# A minibinder for a ribonuclease HI family protein

The target is a ribonuclease HI family protein from a Latescibacteria bacterium.

Target sequence: MEVVLYVDGAAMGNPGPAGVGFVVKRGEEVLCEEGRYVGEMTNNMAEYRALIAGLEEVLKLGAERVRVYSDSQLVVYQMQGRYGVKNPKLSLLHERAKELAGRFSQFEIFCVDRSQIREADRLAHRAVLLHQARLSIQGDRGAGRMAAPADAGEESPGSTGQDAR

Starting binder: PLEKVLEALAKGKEEGIDANVKALEDIMKANKDNEAVLDAIMLETFRYLGSVKRISEKLYNALAELLIKFGYDDFADVLRQKV

Every structure and binding effect described here is predicted by computation, not measured.

## D74→N and Q81→L

The first candidate, with D74→N and Q81→L, is expected to bind about as well as the start. Both sit on binder helix 5. Neutral N74 still rests on target L130 but loses the salt bridge to R126, while position 81 stays at the fringe, near target I137. The binder shifts, which may offset the lost bridge. Neither mutation is kept.

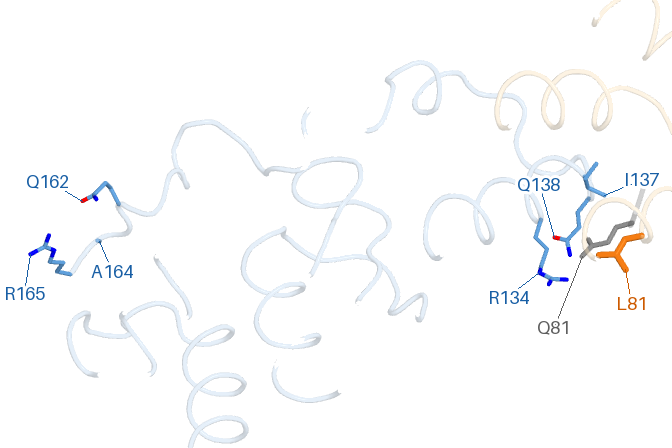
Q81→L near target R134, I137 and Q138, with the old side chain gray, the new one orange and target residues blue. These views use one predicted model apiece and draw its polar contacts as dashes; the text counts only contacts that most of the models share.

## M42→V and Y72→F

M42→V with Y72→F is expected to give a stronger binder, and this becomes the working design. Position 42, on helix 3, has no lasting target contact before or after. The loop ring at 72 still lies against target R126, now without its hydroxyl. The binder settles differently, but the contacts do not reveal which mutation matters.

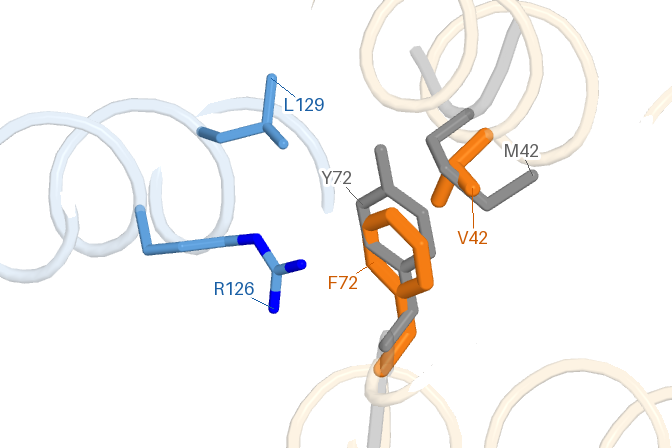
Y72→F and M42→V with target R126 and L129.

## D74→N and V78→H

Together, D74→N and V78→H are expected to hurt considerably. N74 keeps the contact with target L130, and H78, like the valine, touches L130 and R134. Binder K82 loses a hydrogen bond to the target's I137 backbone. Since N74 was tolerated earlier, I suspect the larger, polar histidine sits poorly against the leucine.

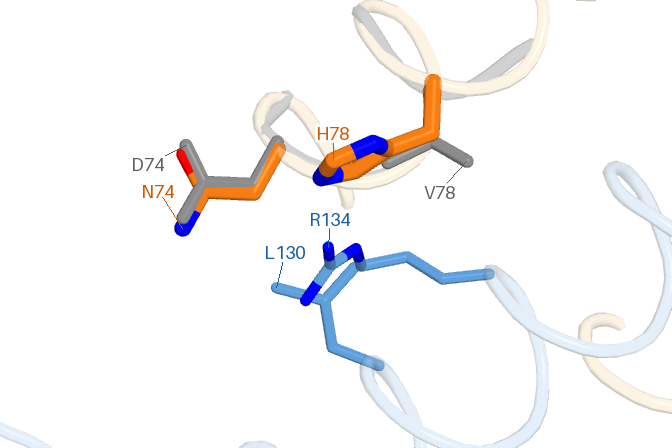
V78→H and D74→N by target L130 and R134, with the old binder overlaid on the new pose.

## E35→K and L43→Y

The pair E35→K and L43→Y, both on helix 3, is expected to help and is carried forward. Where the glutamate only grazed target R122, K35 lies along it and forms a salt bridge with E119, which may outweigh the nearby positive charge. Y43 covers the leucine's patch, target L129, Q132 and A133, with a broader surface. Binder D74 also regains a salt bridge to target R126. Either mutation could be responsible.

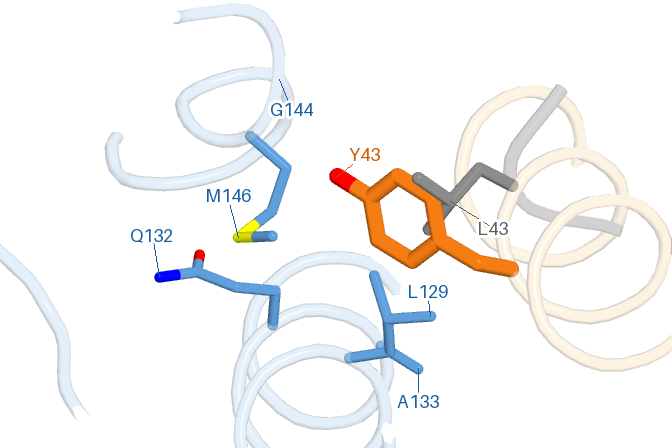
L43→Y among target L129, Q132, A133, G144 and M146.

## F46→Y and F75→W

With F46→Y and F75→W, the candidate is expected to be a much weaker binder. The partners are unchanged: target A133 and I137 for position 46, and R126, L129, L130 and A133 for 75. Contacts alone do not explain the drop, though both mutations add bulk and a polar group against a largely nonpolar surface.

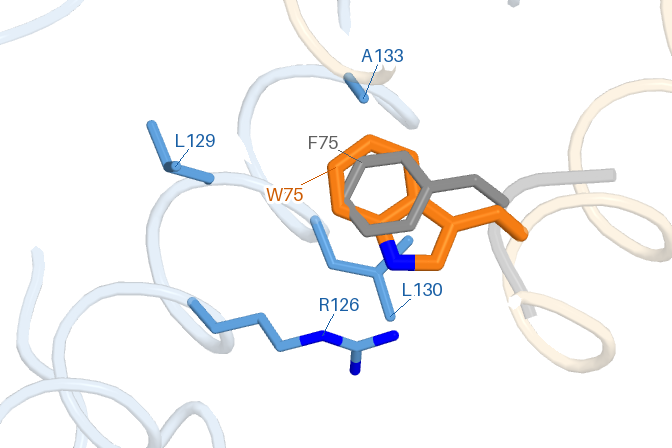
F75→W against target R126, L129, L130 and A133.

## F46→M and V52→G

F46→M and V52→G are expected to strengthen binding, and both enter the working design. M46 takes over the ring's contacts with target A133 and I137, perhaps fitting better because it is flexible. Loop position 52 stays off the target, though glycine could ease the turn. The gain comes despite the loss of binder K82's hydrogen bond to the I137 backbone, and neither mutation is isolated.

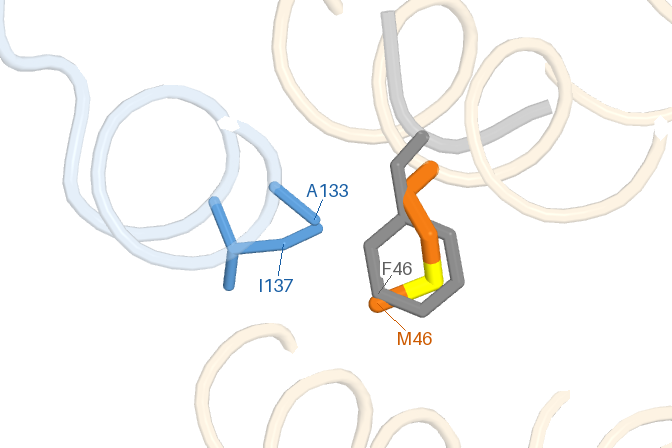
F46→M beside target A133 and I137.

## Y43→L and F72→Y

Restoring two starting residues, Y43→L and F72→Y, is expected to hurt badly. In the working design, Y43 now hydrogen-bonds to the backbone of target G144. Leucine loses that bond and the Q132 contact, keeping L129 and A133. Y72 still meets target R126, but binder D39 loses its salt bridge there. The tyrosine's reach at 43 probably matters, although the change at 72 may contribute.

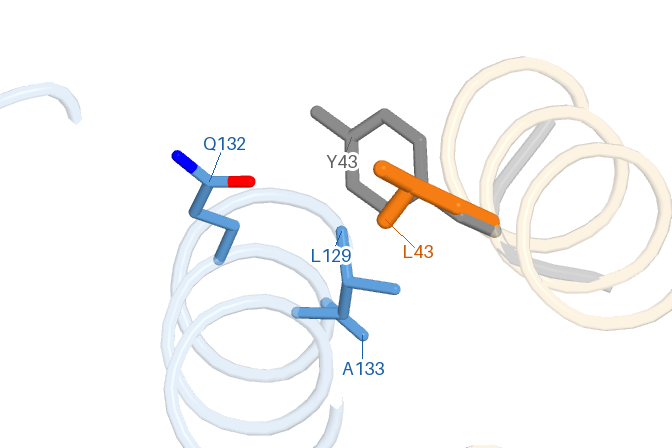
Y43→L by target L129, Q132 and A133, with the old binder superimposed on the new pose.

## G50→R and G71→E

A candidate carrying G50→R and G71→E is expected to bind far more weakly. Position 50, on helix 3, only skims target S136 with either residue. In the loop, G71's backbone hydrogen-bonds to target R126; glutamate loses this bond and gains no salt bridge, and the binder moves. The loop may need a conformation that glycine adopts most easily.

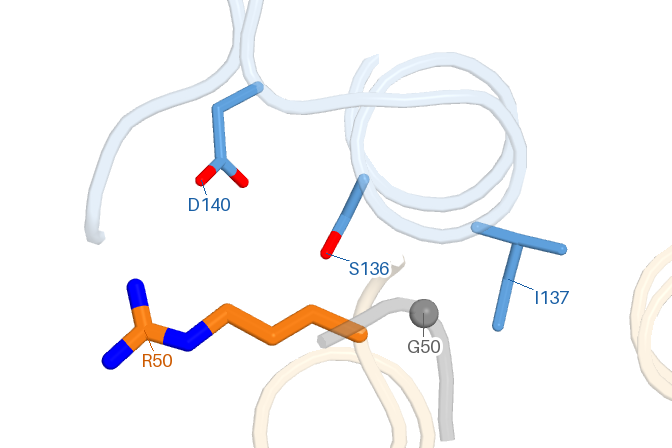
G50→R near target S136, I137 and D140.

## Y43→H and G50→P

Y43→H plus G50→P is expected to make a much weaker binder. H43 keeps target L129 and hydrogen-bonds to Q132, but gives up A133 and G144. P50 leaves the target, and proline may distort helix 3. As the binder shifts, its M46, G71 and Q81 lose their respective holds on target I137, R126 and Q138.

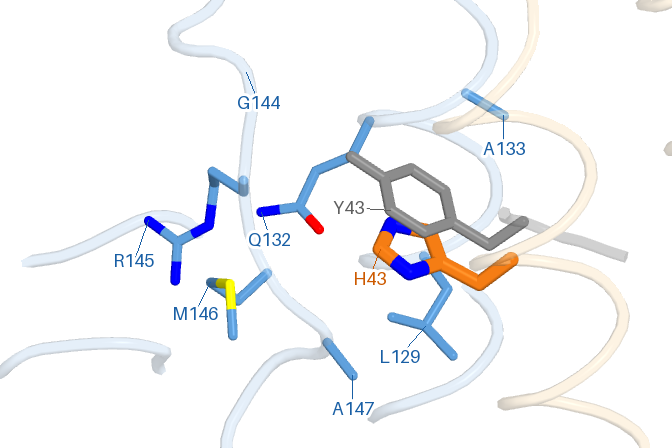
Y43→H with target L129, Q132, A133 and G144–A147.

## Y43→L and G50→K

Combining Y43→L with G50→K is expected to hurt severely. No reliable placement of the binder emerges, so the new contacts cannot be read. Leucine has no hydroxyl to offer target G144, which may be part of the problem, but the lysine could also be responsible.

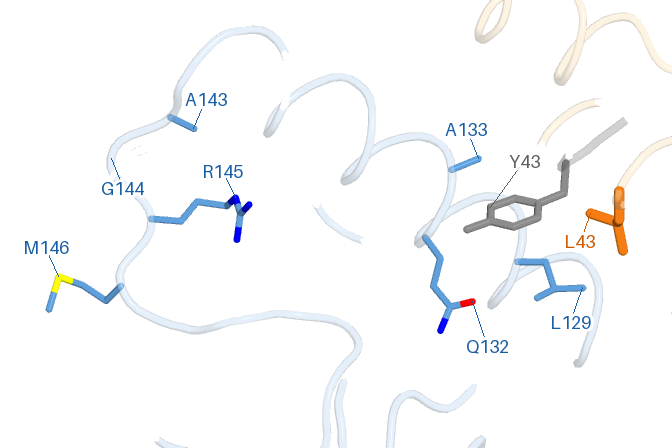
Y43→L with target L129, Q132, A133 and A143–M146.

## A36→E and V78→F

For A36→E with V78→F, the expectation is a far weaker binder. In the working design, A36 brushes target R122 and V78 fits against R134 and I137. The candidate's docking is too uncertain to interpret, though a ring may be too large at 78, as the histidine result also suggests.

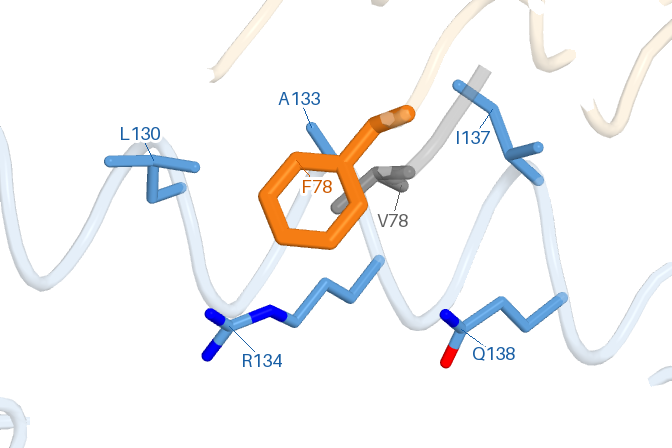
V78→F near target L130, A133, R134, I137 and Q138.

## K35→H and A40→R

K35→H and A40→R are expected to hurt binding. H35 still leans on target R122, but this shorter, mostly neutral side chain loses the salt bridge to E119. Position 40 scarcely reaches target L129 either way, so the missing bridge is the likelier cause.

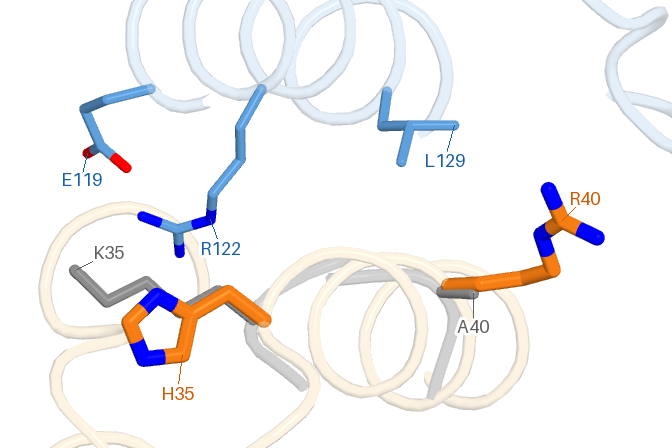
K35→H and A40→R with target E119, R122 and L129.

## Y43→W and Q81→N

The candidate with Y43→W and Q81→N is expected to be much weaker. W43 covers target L129, Q132 and A133 but misses the G144 hydrogen bond, hinting that aromatic bulk is not enough. N81 still bonds to target Q138, now through its backbone, and binder K82 comes away from I137.

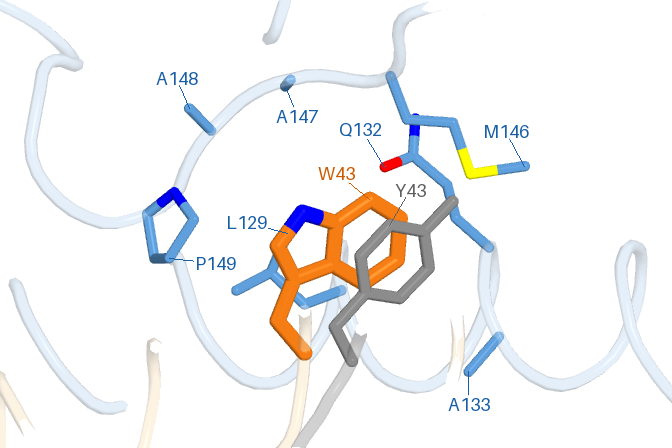
Y43→W among target L129, Q132, A133 and M146–P149.

## E44→I and F75→Y

E44→I alongside F75→Y is expected to hurt greatly. Neither residue at 44 engages the target. Y75 hydrogen-bonds to the backbone of target L130 and still rests on that leucine, but loses R126, L129 and A133; binder G71 also lets go of R126. Accommodating the hydroxyl probably pulls the ring from its nonpolar seat.

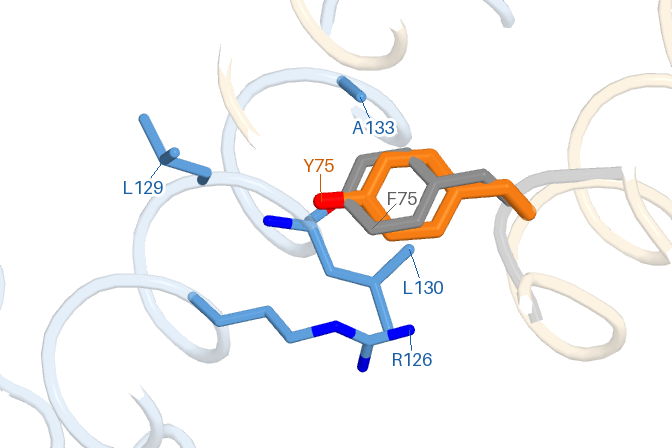
F75→Y with target R126, L129, L130 and A133.

## G50→R and F75→I

With G50→R and F75→I, a weaker binder is expected. R50 now rests on target L135 and S136, while I75 retains R126, L129 and L130 but falls short of A133. The binder repositions, gaining contacts on target L129 and M12, but its K35 leaves E119 and R122. The smaller isoleucine may anchor it less well.

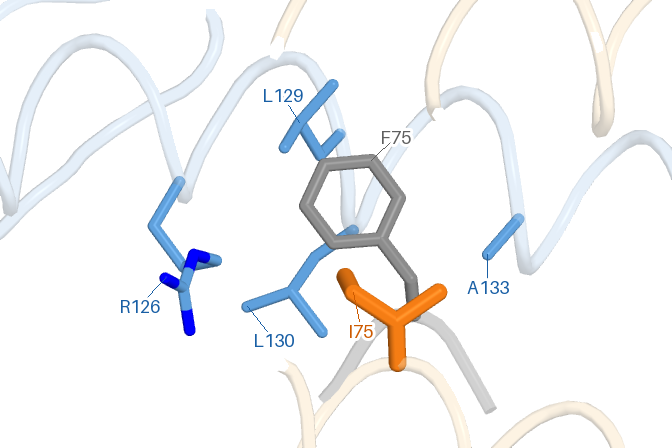
F75→I by target R126, L129, L130 and A133, with the old binder overlaid on the new pose.

## D39→H and E44→Y

D39→H and E44→Y together are expected to yield a much weaker binder. On helix 3, D39 forms salt bridges with target R122 and R126; histidine keeps only a hydrogen bond and packing with R126. Y44 just grazes target D151, and binder Y43 slides off Q132 and A133. Removing the acid between two arginines is the likely cost.

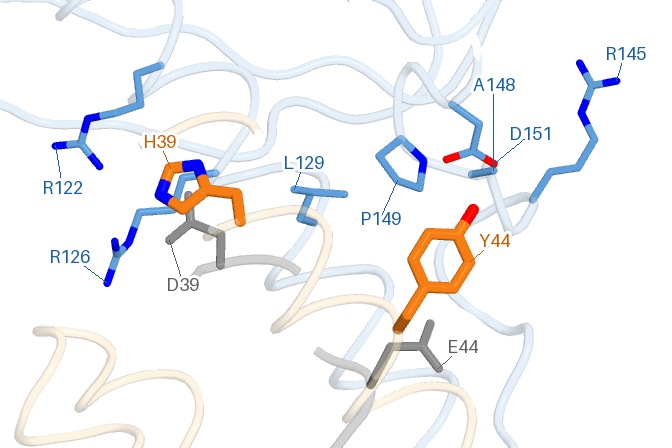
D39→H and E44→Y near target R122, R126, L129 and D151.

## What the target wants

The best design carries E35→K, M42→V, L43→Y, F46→M, V52→G and Y72→F. It is expected to be a much stronger binder than the start, and its interface is confidently modelled.

Final binder: PLEKVLEALAKGKEEGIDANVKALEDIMKANKDNKAVLDAIVYETMRYLGSGKRISEKLYNALAELLIKFGFDDFADVLRQKV

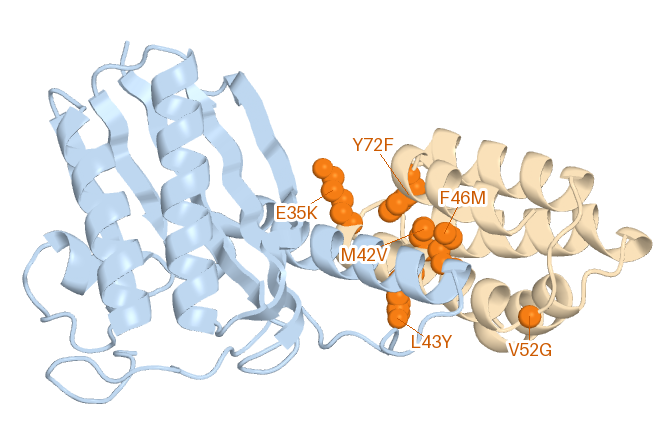
The whole final complex, with the target pale blue, the binder pale orange and side chains that differ from the start as orange spheres.

The predictions favor laying binder helices 3 and 5 along the target's helical stretch from E119 to Q138. Its charged end suits lysine at binder position 35, reaching E119, and aspartate at 39, bridging R122 and R126. Target R126 also takes binder G71's backbone, the F72 ring and D74, whose charge seems less critical.

Further along, the preference is for well-fitted nonpolar side chains: binder F75 across target R126, L129, L130 and A133, M46 on A133 and I137, and a compact V78 against R134 and I137. Binder Y43 combines packing on L129, Q132 and A133 with a hydrogen bond to target G144, while binder Q81 and K82 hold Q138 and I137 at the edge.

Because mutations came in pairs, each preference is an inference. Still, the predictions argue against replacing binder Y43 or F75, putting rings at 78, removing the charges at 35 and 39, or giving up the glycines at 50 and 71.